# Reshaping a nanobody against macrophage migration inhibitory factor

The target is macrophage migration inhibitory factor from Neognathae: MKYIQEKFKSLSNGIWDFAIFKTFPNMYLAIQISPDQVMSFGGSTAPCAMCFLYSIGKIGEQENKVYSKLLCDLLNKQLKIPSDRIYVSFFEISAANVGWNNTTFA

The starting nanobody, numbered sequentially along its chain: DVQLVESGGGVVQPGGSLRLSCVASGYTLSRADVGWYRQAPGKEREKVAHIDVLGDTEYADSAKGRFTISRDESKNTVYLQMNSLRPEDTAAYYCRADDFLEDDHYWGQGTLVTVSS

Co-folded model of the target and the binder:
């Protein structure tokens, strides 16, 4: 919750890369935020965001609608970015293609 | 301030049923993976049921077929329906919410379940 607020109190534009390797608990979540980017959305430089979510499994038509709502709600609430100026791209990655701790998740 | 409040515990005979509720204030539970845990006196706390933000559920072997976790977003509530209760289900039951994106978690204060004749 406070990570995004703490790092970026006022943000006009940004790129959000979410690497989500969700297990219980959330020990493999990695988030990268690139604030203050030169960006245009629909021909406007008003506040906008581009998000990229990478996950081992749990990507699909219905799942992605849940993720889109969660991310758009967060960015709108915390950073005042209108949800119609947010793109979220979803990428399913096989466990064999994710390296961690000198190995893969395969 | 975030609070999770469990309710629905009580005393019930073996074979009986109870429905536990976990209601959140100051936090939207649909943003979280939510689990039910239990702890009997002198034992470690154990997870019995879990529902993630996608609605996917998991159960401990001891709970499969008897317990059902569910979510009602309109009431900001997660339930645990417990059927065919046994004396070994006697414990304090706690809900735990783990935020989907942040490394935050919240515990309730617990509700007591006693299964005895």
């Amino acid at each position: 919750m406070k990570y995004i607020q703490e790092k970026f109190k006022s943000l006009s534009n940004g790129i959000w890369d979410f690497a989500i390797f969700k297990t219980f608990p959330n020990m493999y979540l990695a988030i990268q935020i690139s604030p203050d980017q030169v960006m245009s959305f629909g021909g406007s430089t008003a506040p906008c965001a581009m998000c990229f979510l990478y996950s081992i499994g749990k990507i699909g038509e219905q799942e992605n609608k849940v993720y889109s709502k969660l991310l758009c709600d967060l960015l709108n609430k915390q950073l005042k970015i209108p949800s119609d100026r947010i793109y979220v791209s979803f990428f399913e990655i096989s466990a064999a293609n994710v390296g961690w701790n000198n190995t893969t998740f395969a | 301030d975030v609070q999770l409040v469990e309710s629905g515990g009580g005393v019930v005979q073996p074979g009986g049923s109870l429905r536990l509720s976990c209601v959140a204030s100051g936090y939207t539970l649909s943003r979280a993976d939510v689990g039910w845990y239990r702890q009997a006196p002198g034992k470690e706390r154990e997870k019995v049921a879990h529902i993630d933000v996608l609605g996917d559920t998991e159960y401990a072997d001891s709970a499969k077929g008897r317990f059902t976790i569910s979510r009602d977003e309109s009431k900001n509530t997660v339930y645990l329906q417990m059927n065919s209760l046994r004396p070994e289900d006697t414990a304090a039951y706690y809900c735990r919410a783990d935020d989907f994106l942040e490394d935050d978690h919240y515990w309730g204060q617990g509700t007591l379940v006693t299964v005895s004749s």

All structures and outcomes here come from computational prediction, not from laboratory measurement.

## The charged residues of CDR1 and CDR2

H50Y+D52R+D103A appears detrimental to predicted binding. In the starting design, D52 in CDR2 forms a salt bridge with target K58, while binder H50 and D103 make no steady contact. The variant has no reliable pose. An arginine facing a lysine is a plausible problem, though the other swaps may contribute. The starting design remains the template, the best design so far, on which each step builds.

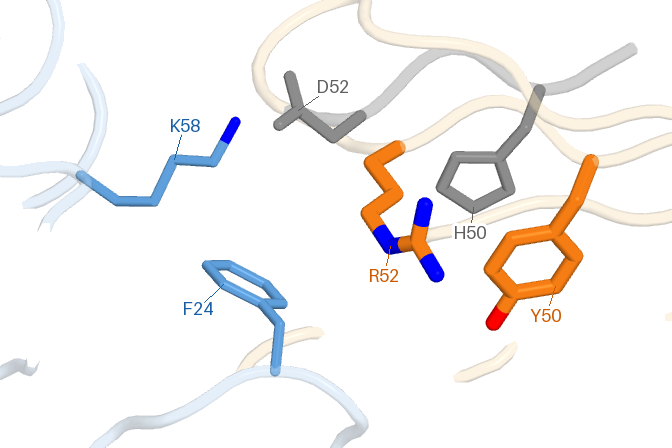
D52R and H50Y near target F24 and K58, with old side chains in gray, new ones in orange and target residues in blue. The close-ups each come from a single predicted structure, whose polar contacts are dashed; the text goes by what most predictions agree on, which may be fewer bonds.

Adding R31T+D52T+D104E to the binder should make binding weaker. In the template, R31 in CDR1 rests against target L70, and D104 in CDR3 just grazes target K2. Threonine has neither the reach of arginine nor the charge of aspartate, which may explain the loss, but the model cannot place this variant with confidence. The template stays.

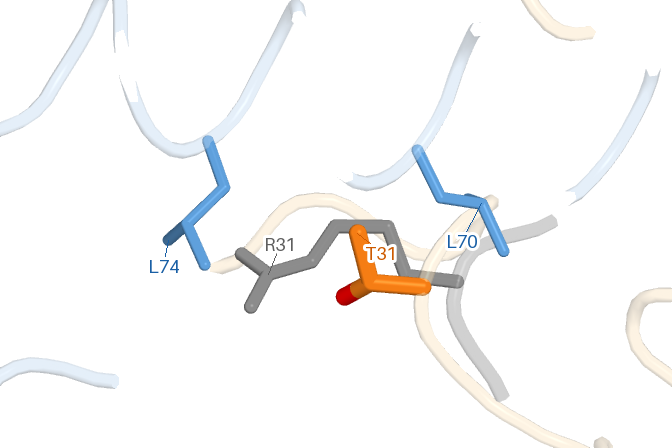
R31T with target L70 and L74.

## CDR3 and the target's nonpolar surface

Binding after L101F+E102R is predicted to be about the same. At binder position 101, phenylalanine keeps the leucine's contacts with target I20 and L71 and also reaches L70 and L74. The arginine at 102 gives up a hydrogen bond to the backbone of target M1 and lies against M1 and K2. Extra packing may offset the lost bond. Neither swap is kept.

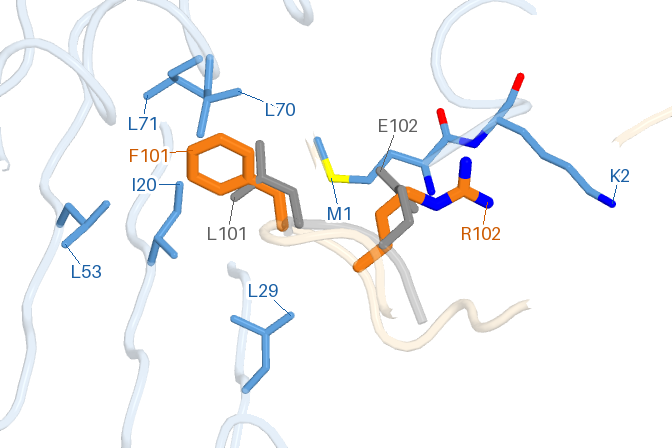
L101F and E102R among target M1, K2, I20, L70 and L71.

After L54T+F100L+D104L, the predicted affinity for the target is much higher. In CDR2, T54 keeps target E63, V66 and Y67 but lets go of K58. In CDR3, position 100 trades target K22, Y67 and L70 for I20 and M27, nonpolar partners well suited to leucine, and L104 settles against target M1.

The whole pose shifts as well. Binder V53 gains target V66, and framework residue K47 meets target P25 and hydrogen bonds to its backbone. Smaller side chains at 54 and 100 may permit this new seating, although no swap can be credited alone. This variant becomes the template.

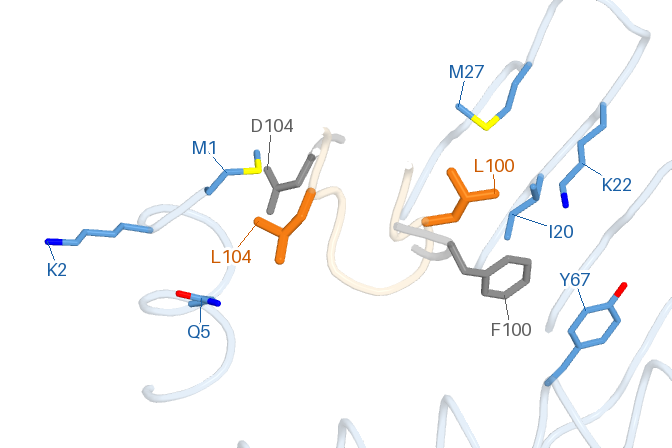
F100L and D104L with target M1, K2, I20, K22, M27 and Y67.

Predicted binding after D103L+H105I is far worse than that of the template. Binder position 103 moves from target L29 to Y3 and I31, and position 105 loses its faint touch on target M27. Binder L100 also comes away from target I20, so the new nonpolar contacts may pull CDR3 out of a better arrangement. Both swaps are dropped.

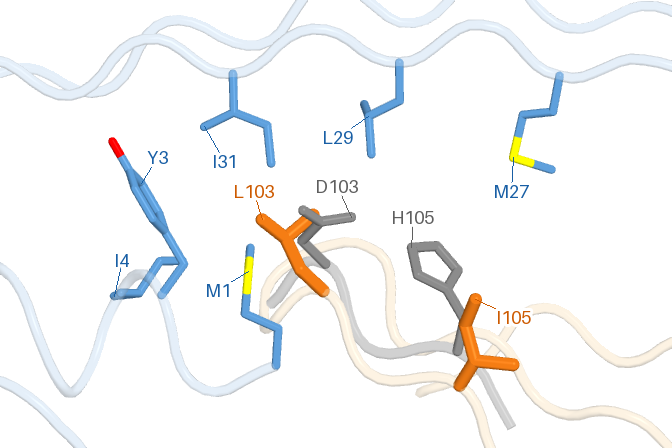
D103L and H105I with target Y3, M27, L29 and I31.

## CDR2 alongside CDR3

E58F+L104Y appears strongly detrimental to binding in the model. In the template, binder E58 lies against target F24, and binder L104 against target M1. Aromatic rings could suit either partner, yet the variant has no dependable pose. One or both rings may be too bulky here, and the template is unchanged.

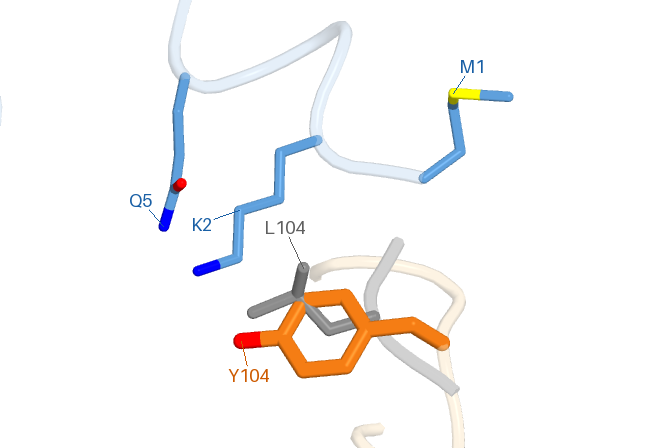
L104Y with target M1, K2 and Q5.

Adding T54L+L100H to the binder should make binding much weaker. Leucine at 54 regains target K58, while histidine at 100 keeps target M27 but loses I20. Elsewhere, binder L101 gains target L74, but binder V53, A60 and D103 lose target Y67, F24 and L29, respectively. A polar ring may be a poor match for I20, or the longer residue at 54 may disturb the seating. Neither is carried forward.

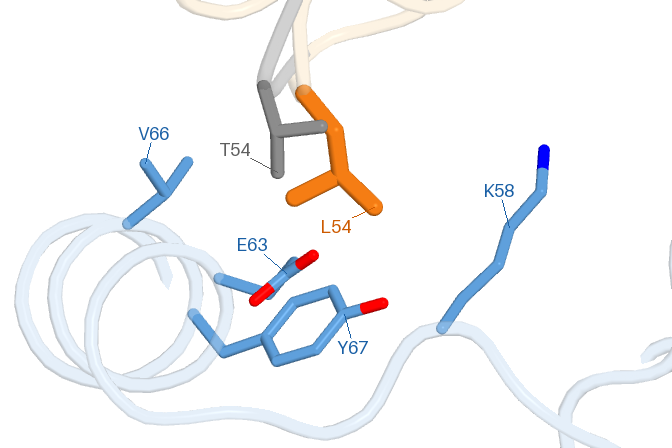
T54L with target K58, E63, V66 and Y67.

Binding after D98M+L104M is predicted to be stronger. Binder position 98 contacts target M27 both before and after, while M104 loses the leucine's hold on target M1 and finds no steady partner. The contacts alone do not explain the gain, though methionine is probably a better neighbor for M27 than a charged aspartate is. Both swaps enter the template.

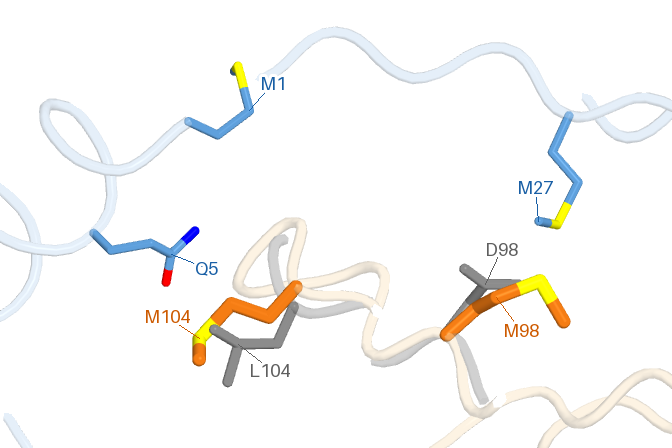
D98M and L104M with target M1, Q5 and M27.

## Along the target's helix

After R31S+D56E, the computed affinity is much lower. Binder R31 leans on L70 in the target's helix, close to the like charge of target K77. Serine removes that repulsion but hardly reaches L70. In CDR2, E56 keeps the aspartate's salt bridge to target K58 while bringing its negative charge near target E63. The template's salt bridge between binder D52 and target K22 also disappears. Poorer packing and charge pairing could both matter, and the swaps are discarded.

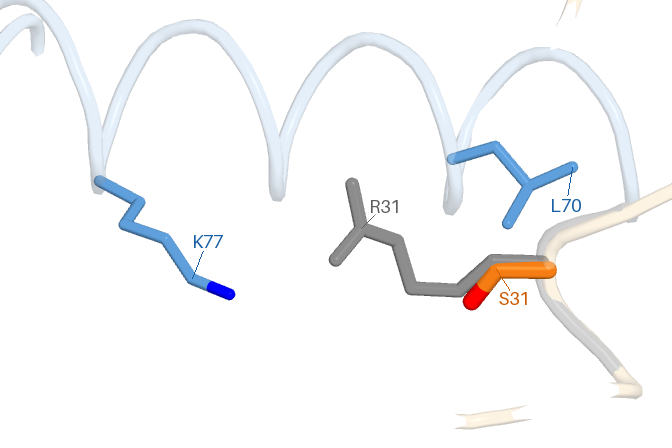
R31S with target L70 and K77.

With V53L+D103V, modeled binding is far worse than the template's. Binder V53 nestles against V66, Y67 and L70 on the target's helix, and binder D103 meets target M1 and L29. The variant yields no trustworthy pose. Leucine may crowd the helix, or branched valine may distort CDR3, so the cause stays open. The template stands.

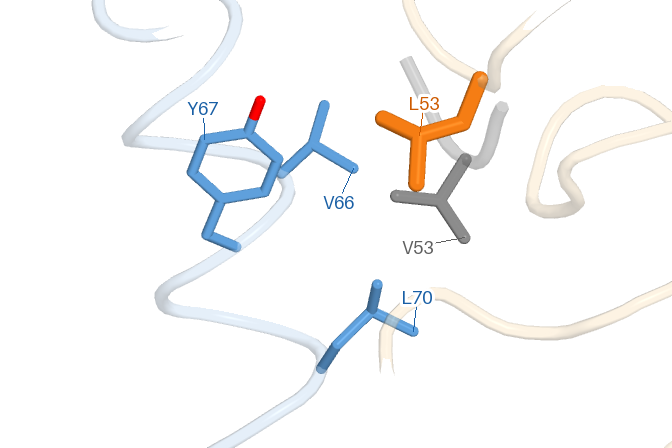
V53L with target V66, Y67 and L70.

## Around position 101 of CDR3

S30K+L101V+D103E appears highly detrimental to predicted binding. Binder S30 has no steady partner, but L101 sits among target F18, L70 and L71, between a strand and the helix. Valine may be too short for that site, and glutamate lengthens the side chain beside target M1 and L29. Without a reliable pose for the variant, these remain guesses. None of the swaps is kept.

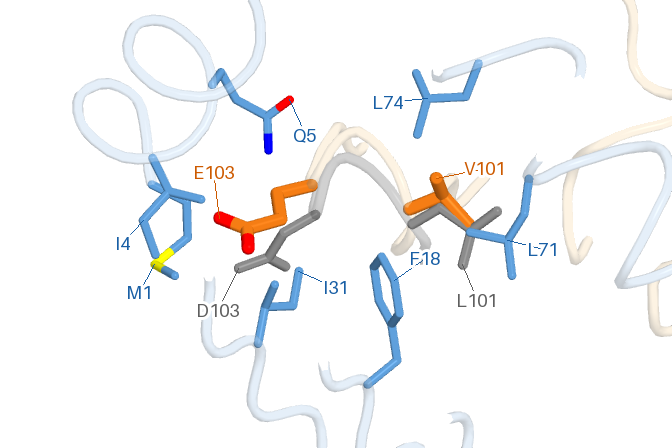
L101V and D103E, laid onto the template's pose, with target M1, F18, I31, L71 and L74.

Adding Y59L+L101Y should weaken binding greatly. Binder Y59 only brushes target F24, whereas L101 has close nonpolar partners, and the model finds no convincing placement once both change. Phenylalanine at 101 was tolerated in an earlier template, so size alone may not be the issue. Tyrosine's hydroxyl, the template's shifted pose or the loss of Y59 could each be responsible. The template holds.

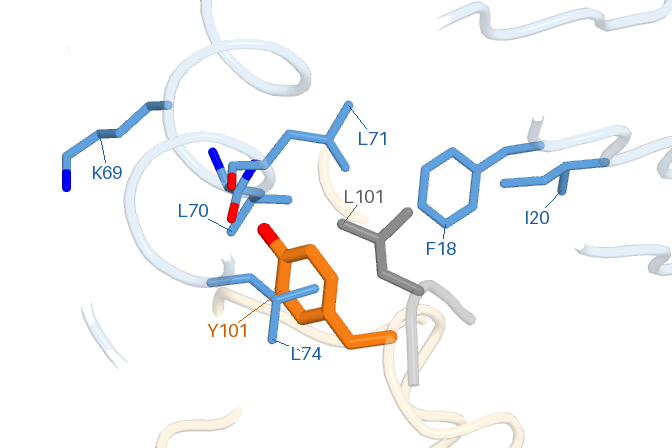
L101Y, laid onto the template's pose, with target F18, I20, L70, L71 and L74.

Binding after L101A+D103N is expected to be much weaker. Alanine removes most of the side chain that meets target F18, L70 and L71, and asparagine removes the charge beside target M1 and L29. An unfilled hydrophobic site is a reasonable suspect, but the pose is too uncertain to show it. Both swaps are left behind.

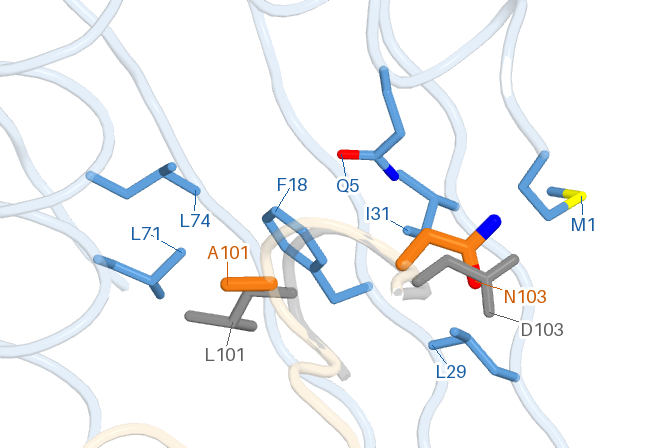
L101A and D103N, laid onto the template's pose, with target M1, F18, L29 and L71.

After L101M+M104S, the predicted affinity is far lower. Binder M101 skims many target residues, including F18, Y67, L70, L71 and L74, without settling firmly on any, and binder S104 only grazes target M1. Flexible methionine may fill the site less snugly than leucine, despite being nonpolar too. The template is retained.

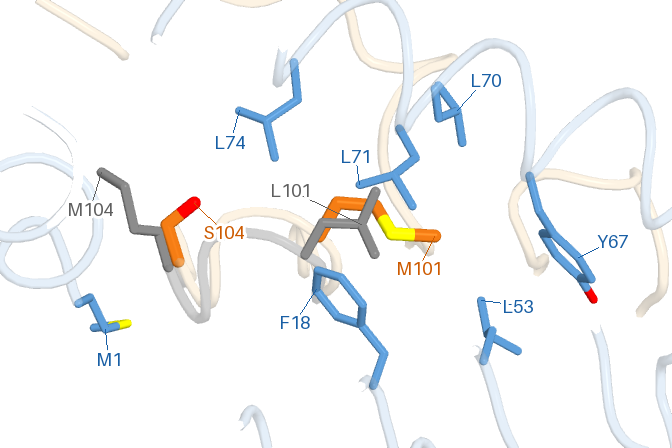
L101M and M104S with target M1, F18, Y67, L70, L71 and L74.

## The contacts near target K58 and L74

Computed binding after S30Y+D56E is far worse than that of the template. Tyrosine gives binder position 30 a new contact with target L70. E56, however, loses the salt bridge to target K58 and again sits near target E63. The longer acid may carry its charge to an unfavorable spot, though the tyrosine could share the blame. Neither swap stays.

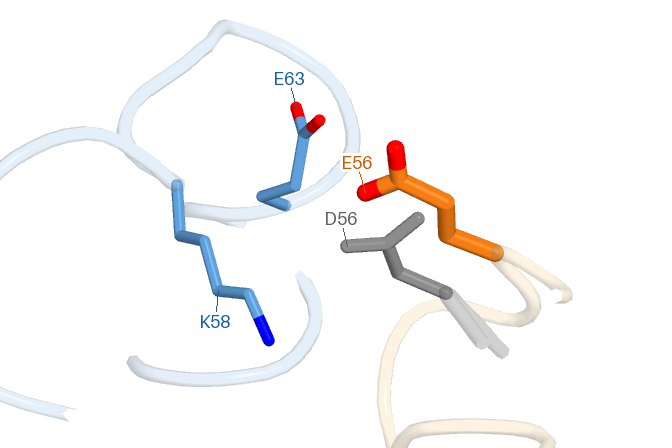
D56E with target K58 and E63.

D56E+L101V+D103N appears very detrimental to modeled binding. The swaps alter the binder's partners for target K58, for the F18, L70 and L71 cluster, and for M1 and L29. Each has featured in an earlier loss, and with no credible pose their effects cannot be separated. The template does not change.

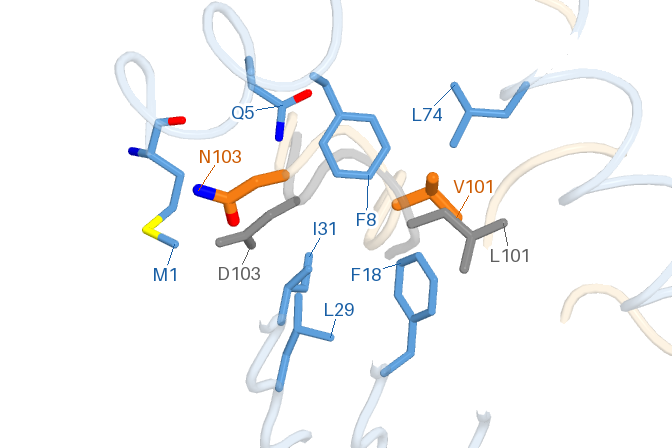
L101V and D103N, laid onto the template's pose, with target M1, F18, L29, I31 and L74.

Adding E102L+M104L to the binder should make binding tighter. Position 102 stays against target L74, now with a nonpolar side chain in place of an acid, and the restored L104 picks up target Q5. Binder R31 also no longer sits close to target K77. Better matched packing and less repulsion may both help, and both swaps are kept.

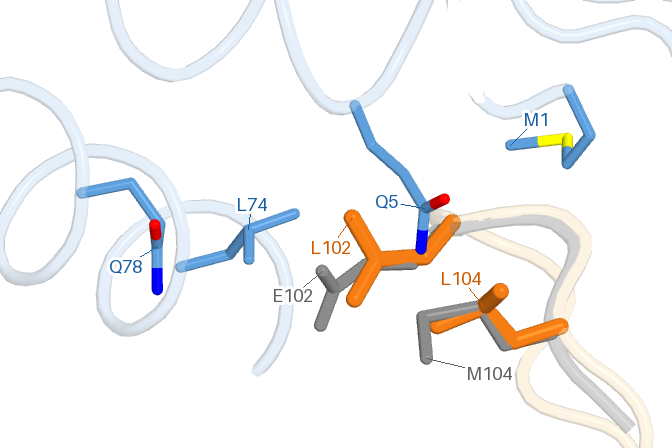
E102L and M104L with target M1, Q5, L74 and Q78.

## The whole interface

The best design overall carries L54T+D98M+F100L+E102L+D104L and is predicted to bind far better than the start, with a confidently modeled interface.

Its sequence: DVQLVESGGGVVQPGGSLRLSCVASGYTLSRADVGWYRQAPGKEREKVAHIDVTGDTEYADSAKGRFTISRDESKNTVYLQMNSLRPEDTAAYYCRAMDLLLDLHYWGQGTLVTVSS

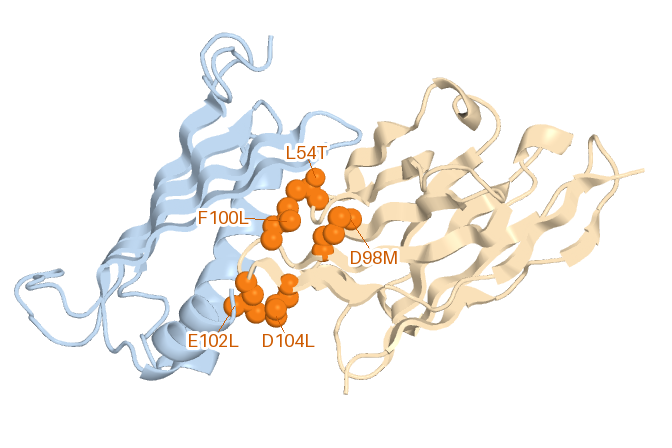
The final complex, with the target in pale blue, the binder in pale orange and side chains that differ from the start as orange spheres.

The predictions favor a CDR3 with medium-sized nonpolar side chains: M98 on target M27, L100 on target I20 and M27, L101 among target F18, L70, L71 and L74, and L102 on target L74. Leucine or methionine serves at 104. Binder position 103 is the exception, since every variant that replaces its aspartate fares worse.

Outside CDR3, they favor compact V53 and T54 against the target's helix and the long R31 on target L70. Acids meet the target's lysines, with binder D33 at K22 and binder D56 and E58 at K58. Binder K47, H50, E58 and A60 gather around target F24, and K47 also hydrogen bonds to the backbone of target P25.

Because swaps always come in groups, the warnings are inferences. The predictions lean against shortening binder L101 or replacing it with methionine or tyrosine, lengthening D56, giving up R31 or D52, and adding bulk at 53, 54 or 58. They reward side chains that match their site in shape and charge more than side chains that simply reach more of the target.